# Fitting a Helical Minibinder to a Histidine-Rich Loop

## The starting interface

The target was the ribosome hibernation promoting factor from Aeoliella, or possibly one domain of it. Proteins of this family bind ribosomes and help keep them inactive. Every structure and outcome described here was computed, not measured, so real experiments could disagree.

Target sequence: MQVRVSTRHGHLSEASKEKITKKVEKLRRLFDRLNDIQVVVDLKDEHNPIVEVQASAEKAKDFVASEKSTEMMAALDLVLDKLEKQLRRYKEKVVERHRDRDREGRQAESEYTADEEE

The binder was a minibinder of 65 residues.

Starting design: SREEIKRRLVRESRELVRRLLRSGAMSAAFAEDQTEAIAELAEAGDIEGLREVLERAERRRREAQ

Structure prediction before any mutation:
Amino acid sequence: MQVRVSTRHGHLSEASKEKITKKVEKLRRLFDRLNDIQVVVDLKDEHNPIVEVQASAEKAKDFVASEKSTEMMAALDLVLDKLEKQLRRYKEKVVERHRDRDREGRQAESEYTADEEE
Amino acid sequence: SREEIKRRLVRESRELVRRLLRSGAMSAAFAEDQTEAIAELAEAGDIEGLREVLERAERRRREAQ
Repeated sequence: MQVRVSTRHGHLSEASKEKITKKVEKLRRLFDRLNDIQVVVDLKDEHNPIVEVQASAEKAKDFVASEKSTEMMAALDLVLDKLEKQLRRYKEKVVERHRDRDREGRQAESEYTADEEE
Repeated sequence: SREEIKRRLVRESRELVRRLLRSGAMSAAFAEDQTEAIAELAEAGDIEGLREVLERAERRRREAQ
């Protein structure tokens, strides 16, 4: 898993980028298939920084969230909460798609392949 | 000279960050980050980055008044 931190409309110190990286790396414990995480901090309104995170996982769509707060690290915490919710919902949708494969006319195989998912 | 311009921008940016911190218009965490960013920009010789930091700090001061 690779984490990249960048800024828009301003500058962050390397110490701050490292703090962000360490907090974002905790997502690995939640989702072991994450390949790449991009963090963008938008400082156009320095009173209300916006943090955007894009998480890419193998065999899944990209997951994106953004938040703003008067503190950058608080905005990051909110983004991470949103990404967790998106991933939980994605897992639920994977389970639901098992039923869709039965409707494609596969009649005699359903019980043997009941957990089949694509 | 470019060196003189750089020194002036660094001094002014640092002074303004300190003022914003004392007035409460900038958090301690962000003030610390910006102080580190100013030092990094100065080491890189990035005069345009220093001008941007100063300009943004001035905008923040005007918004606090």

Two binder helices, helix 2 and helix 3, faced the target. The surface they met was built mainly from a loop, H9 to S13, the start of the helix that follows it, from E14 on, and a second loop containing L43, E46 and H47.

On helix 2, the binder's F30 packed against the target's L43 and E46. The binder's D33 hydrogen-bonded to the side chains of the target's S13 and S16 and to the backbone of S13, while the binder's Q34 reached the backbone of the target's H11. Further along, the binder's E40 hydrogen-bonded to the backbone of the target's E14, although both side chains carry negative charge. On helix 3, the binder's R56 and R60 each formed a salt bridge with the target's E46, and R56 also bonded to the backbone of the target's H9 and L43.

## The start of helix 3

The first step was a single edit, G to S at position 49, near the start of the binder's helix 3. It was predicted to improve binding by a large margin, and S49 was carried forward. The contacts hardly explain this, because both the old glycine and the new serine only grazed the target's H11. Serine does add a small polar side chain where glycine has none, which may suit a spot beside a histidine.

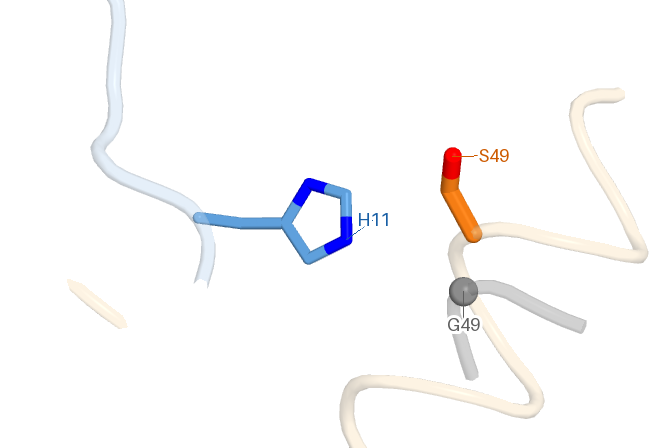
G to S at position 49 of the binder, with the old side chain in gray, the new one in orange and the target's H11 in blue. In every panel, a dashed line is a polar contact in that particular model; the text follows the consensus of the predictions, so the two can differ.

## Helix 2 and its partner across the groove

The next step paired A to H at position 29 with A to G at position 37, both on helix 2. Predicted binding was reduced, and the working design kept both alanines. The binder's A37 had packed on the target's S13, and G37 made only slight contact there. H29 brushed the target's E71 and M72, little more than A29 had done. Removing the small nonpolar side chain at 37 may have cost useful packing, but the two edits were not separated. The binder's E40 even gained a hydrogen bond to the backbone of the target's A15, while E52 lost its contacts with the target's H11.

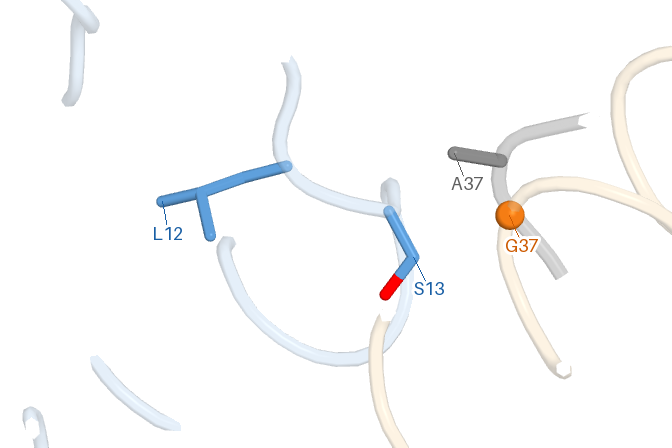
A to G at position 37 of the binder, beside the target's L12 and S13.

Two edits followed together: E to N at position 36 on helix 2, and R to E at position 61 on helix 3. The modelled interface improved, and the working design took on both. The contacts do not show why. The binder's residue 36 lightly touched the target's S13 before and after, and residue 61 had no steady target contact in either form. Both edits changed the binder's charge, but their separate contributions remain unknown.

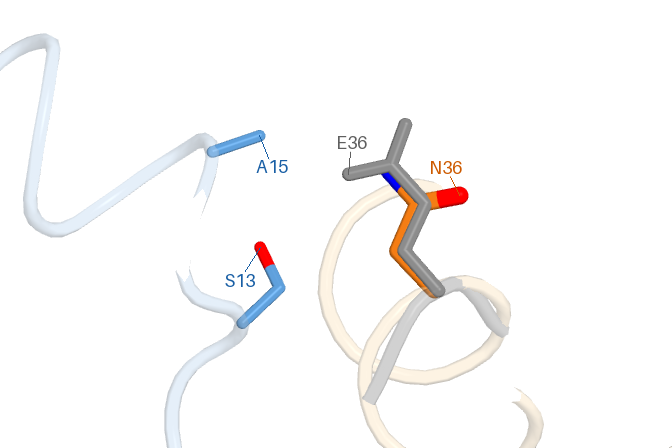
E to N at position 36 of the binder, near the target's S13 and A15.

The step after that combined S to A at position 27, in the loop before helix 2, with R to N at position 56 on helix 3. The variant was less likely to bind, by the model, so S27 and R56 stayed. The binder's R56 had held the backbone of the target's H9 and L43 and paired with the charge of E46. N56 merely skimmed the target's H9, G10 and E46. Asparagine is shorter and uncharged, so it probably could not replace the arginine. A27 also gave up a faint contact with the target's E71, and the pair leaves its share of the loss open.

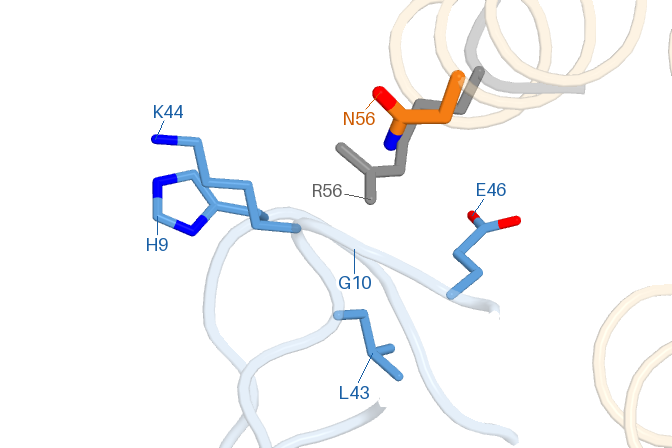
R to N at position 56 of the binder, with the target's H9, G10, L43, K44 and E46.

## The middle of helix 2 over the loop

Next came D to E at position 33, alone. It was predicted to impair binding severely, and D33 was retained. In the working design, this aspartate bonded to the target's S13 and S16 and packed on L12 and S13. With glutamate, the model no longer placed the binder reliably, so no new contacts can be read. The charge was the same and only the length differed, which suggests that the longer side chain fitted poorly.

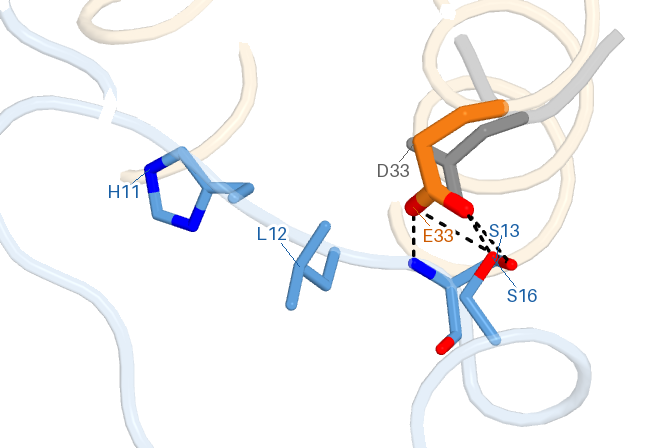
D to E at position 33 of the binder, facing the target's H11, L12, S13 and S16.

The following step changed Q to R at position 34 and A to V at position 37. Predicted binding was greatly improved, and both edits joined the working design. R34 kept the hydrogen bond to the backbone of the target's H11 and added a salt bridge with E46. V37 packed on the target's H11, L12 and S13, where A37 had reached only S13. An added positive charge near E46 and a larger nonpolar side chain over the loop are both plausible reasons, though the pair was not split. Elsewhere, the binder's S27, S49 and E63 gained hydrogen bonds to the target's E71, H11 and H47, while F30 and D33 lost some packing.

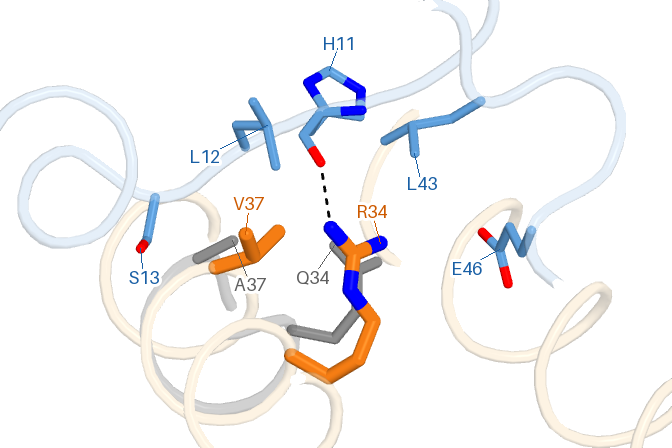
Q to R at position 34 and A to V at position 37 of the binder, with the target's H11, L12, S13, L43 and E46.

## Both helices around E14 and E46

E to W at position 40 on helix 2 was then tried with R to N at position 60 on helix 3. The modelled interface deteriorated badly, and neither edit was kept. The binder's E40 had bonded to the backbone of the target's E14 and packed on S13 and E14, and R60 had packed on the target's H47. The variant had no dependable modelled placement. A bulky tryptophan may not have fitted E40's place, but the result cannot be assigned to either edit.

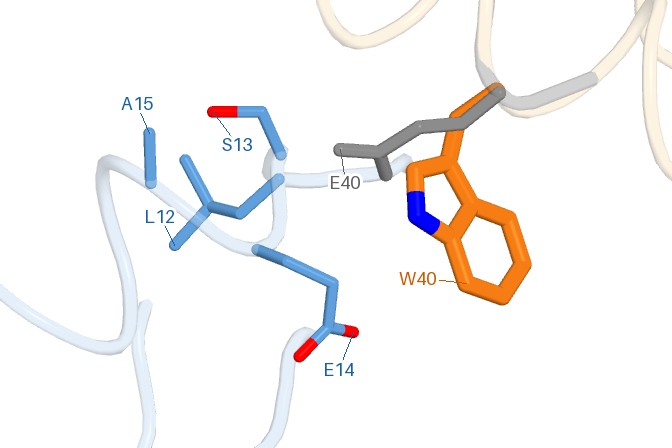
E to W at position 40 of the binder, laid onto the earlier design's pose near the target's L12, S13, E14 and A15.

Another pair put D to W at position 33 and R to K at position 56. The variant was much less likely to bind, by the model, and the working design stood. D33 had bonded to the target's S13 and S16, and R56 to the backbone of H9 and L43 as well as to E46. Neither replacement could be assigned contacts with any confidence. Tryptophan is large and uncharged, a poor substitute for a small acid, whereas lysine at least keeps the positive charge. How much the lysine mattered is unresolved.

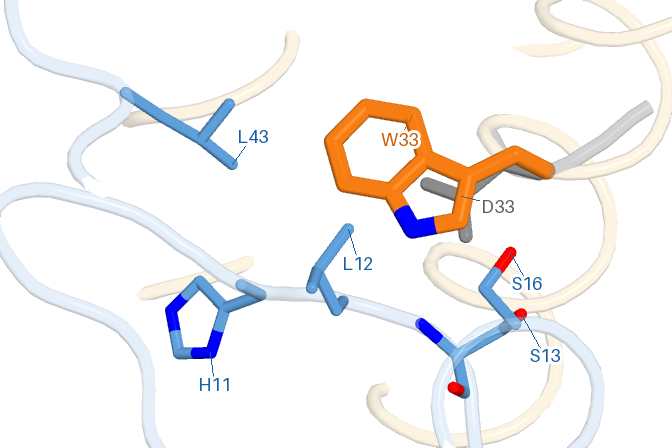
D to W at position 33 of the binder, laid onto the earlier design's pose near the target's H11, L12, S13, S16 and L43.

A gentler pair shortened two acids, E to D at position 40 and E to D at position 63. Predicted binding was essentially unchanged, and the working design kept its glutamates. D40 still bonded to the backbone of the target's E14 and packed on that residue, though it no longer packed on S13. D63 lost the hydrogen bond to the target's H47. Keeping the acidic group at 40 may have been enough to preserve its main contact.

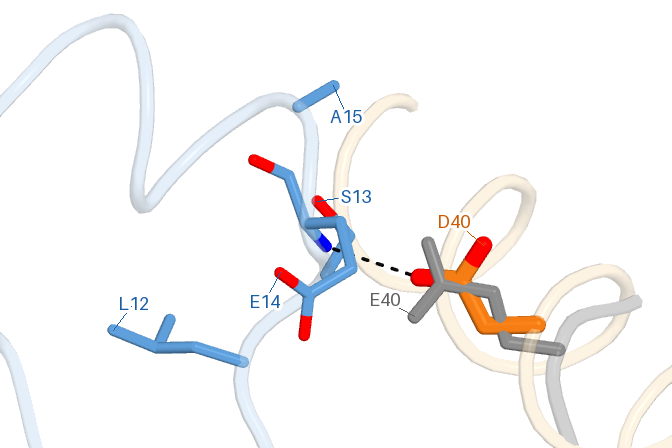
E to D at position 40 of the binder, near the target's L12, S13, E14 and A15.

The next step joined R to H at position 34 with E to A at position 40. It was predicted to impair binding strongly, and both original residues remained. The binder's R34 had linked the backbone of the target's H11 to the charge of E46, while E40 had held the backbone of E14. The model gave no trustworthy placement for the variant. Alanine cannot form E40's side-chain hydrogen bond, and histidine is shorter than arginine and less reliably charged; either could have contributed.

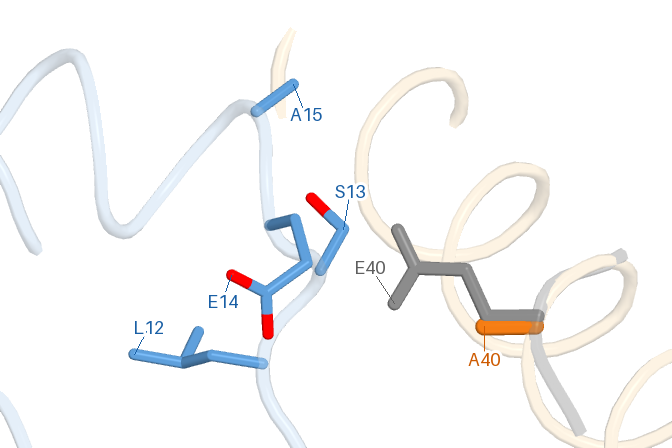
E to A at position 40 of the binder, laid onto the earlier design's pose near the target's L12, S13, E14 and A15.

R to W at position 56 was tested by itself. Predicted binding was sharply reduced, so R56 stayed. W56 still packed on the target's E46 and hydrogen-bonded to it, but the bonds to the backbone of H9 and L43 were gone, as was the salt bridge. The binder's R34 lost its own salt bridge with E46 too. The likely reason is that an aromatic side chain could not supply arginine's positive charge.

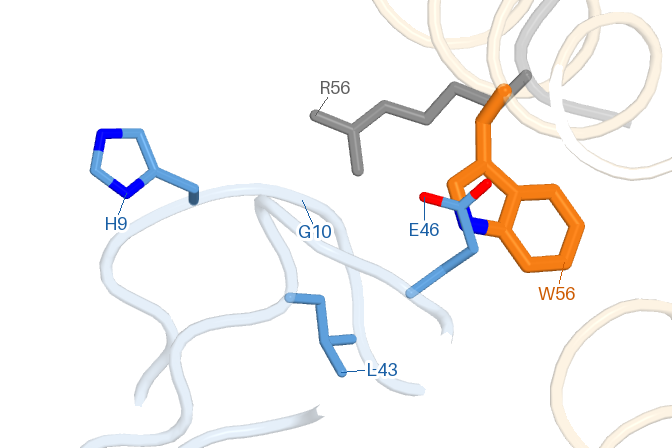
R to W at position 56 of the binder, with the target's H9, G10, L43 and E46.

## Position 34 and its neighbours

R to L at position 34 was also a lone edit. The modelled interface deteriorated greatly, and R34 was kept. It had bonded to the backbone of the target's H11 and paired with E46, whereas the leucine variant had no pose firm enough to interpret. Leucine has neither charge nor hydrogen-bonding groups in its side chain, which probably explains the loss.

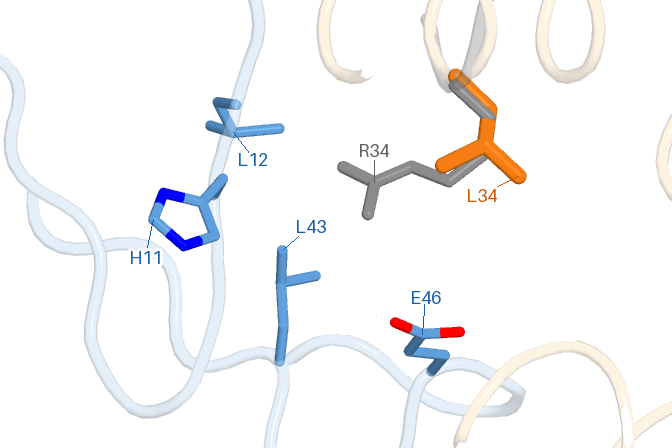
R to L at position 34 of the binder, laid onto the earlier design's pose near the target's H11, L12, L43 and E46.

R to V at position 34 came next, together with L to F at position 41 on the same helix. By the model, this variant was far less likely to bind, and it was set aside. Valine, like leucine, could not replace the arginine's polar contacts. The binder's L41 had packed on the target's H11, but with the variant's placement uncertain, the effect of the larger F41 cannot be judged.

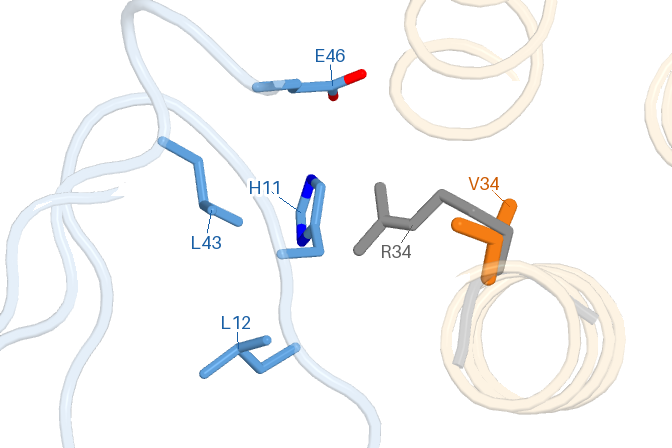
R to V at position 34 of the binder, laid onto the earlier design's pose near the target's H11, L12, L43 and E46.

D to Y at position 33 returned to the aspartate, this time alone. It was predicted to impair binding heavily, and D33 remained. The aspartate's bonds to the target's S13 and S16 had no readable successor, because the model could not settle the variant's position. Tyrosine is much bulkier and lacks the negative charge, either of which may have counted against it.

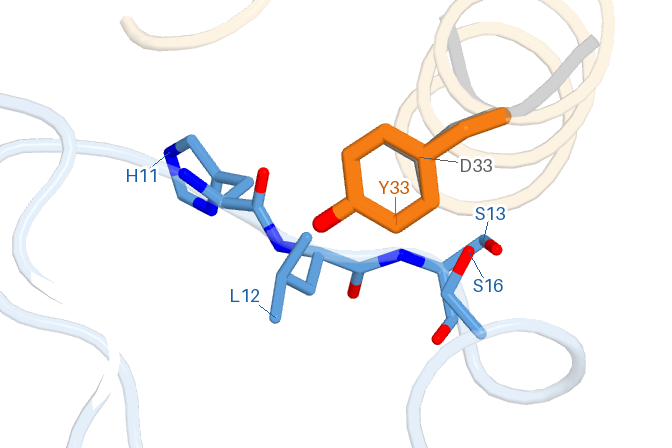
D to Y at position 33 of the binder, laid onto the earlier design's pose near the target's H11, L12, S13 and S16.

## The ends of the contact surface

At the beginning of helix 2, F to M at position 30 was a single edit. Predicted binding was reduced, and F30 was retained. The phenylalanine had packed on the target's E46, which M30 only grazed. The binder's R56 gained a bond to the backbone of the target's K44, but E63 lost its bond to H47. Losing the broad aromatic ring may have weakened the packing.

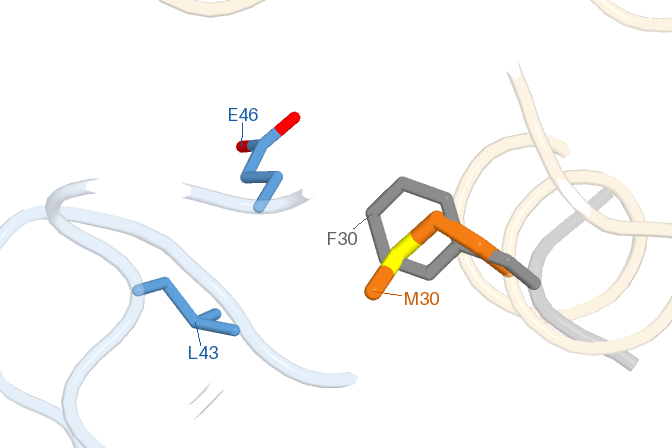
F to M at position 30 of the binder, beside the target's L43 and E46.

R to I at position 34 and L to R at position 41 were then combined. The modelled interface was much poorer, and the working design was unchanged. I34 kept only a light touch on the target's H11 and lost the salt bridge with E46. R41 gave up L41's packing on H11 for a slight contact with L12. New packing by the binder's D33, V53 and R60 did not make up for this. Loss of charge at 34 is a likely factor, while the part played by 41 is unclear.

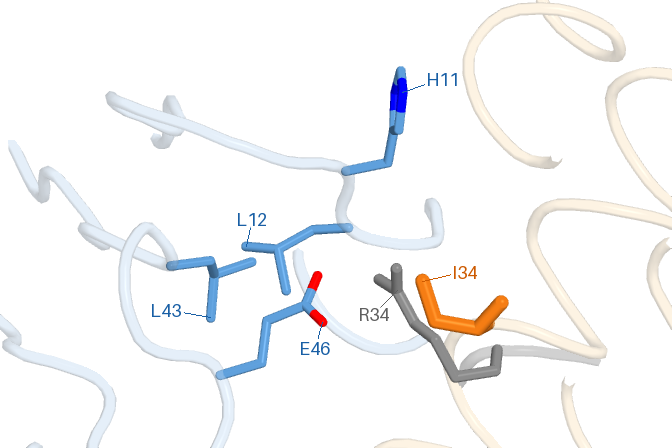
R to I at position 34 of the binder, with the target's H11, L12, L43 and E46.

The last step paired N to L at position 36 with E to D at position 63. Predicted binding stayed about the same, and neither edit was adopted. L36 packed on the target's S13 just as N36 had, so polarity at this position may matter little. D63 retained only a slight contact with the target's H47 in place of a hydrogen bond.

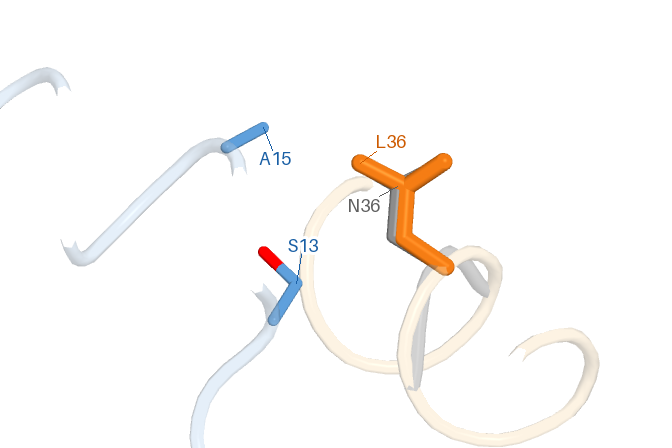
N to L at position 36 of the binder, near the target's S13 and A15.

## The complete interface

The best design was the one reached with Q to R at position 34 and A to V at position 37, which also carried S49, N36 and E61. It was predicted to bind far better than the starting design, with a confidently modelled interface.

Final design: SREEIKRRLVRESRELVRRLLRSGAMSAAFAEDRTNVIAELAEAGDIESLREVLERAERREREAQ

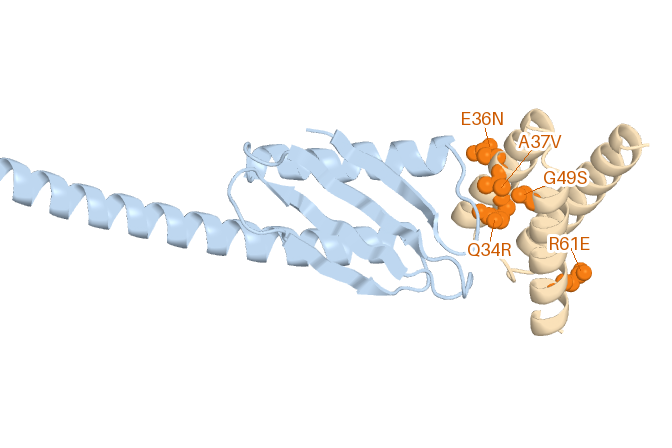
The whole final complex, with the target in pale blue, the binder in pale orange and the side chains that differ from the start as orange spheres.

## What this target wants from a binder

The predictions favor a short acid at position 33, facing the target's S13 and S16. Glutamate and tyrosine each failed there alone in the model, and tryptophan failed as part of a pair. Keeping the charge was not enough; size appeared to matter as well.

They also favor arginine at positions 34 and 56, where it can meet both the loop backbone and the negative charge of the target's E46. At 34, leucine alone was strongly disfavored, and histidine, valine and isoleucine fared badly in pairs. Glutamine served in the starting design, but arginine accompanied a large predicted gain. At 56, tryptophan alone was strongly disfavored; asparagine and lysine appeared only in losing pairs, so the case against them is less certain.

Between these polar anchors, the model favors modest nonpolar packing. Valine at 37 covered the target's H11, L12 and S13, although its gain was shared with R34. Phenylalanine at 30 was preferred to methionine beside E46. Leucine at 41 packed on H11, but its replacements were never tested alone.

An acid at 40 looks suitable for reaching the backbone of the target's E14, and aspartate seemed to serve about as well as glutamate. Tryptophan and alanine there remain doubtful, since each was tried only with another edit. Serine at 49 was strongly favored over glycine, for reasons the contacts leave mostly open. Positions 36 and 63 appear more tolerant. Above all, the predictions advise against trading the charged side chains at 33, 34 and 56 for bulky or nonpolar ones.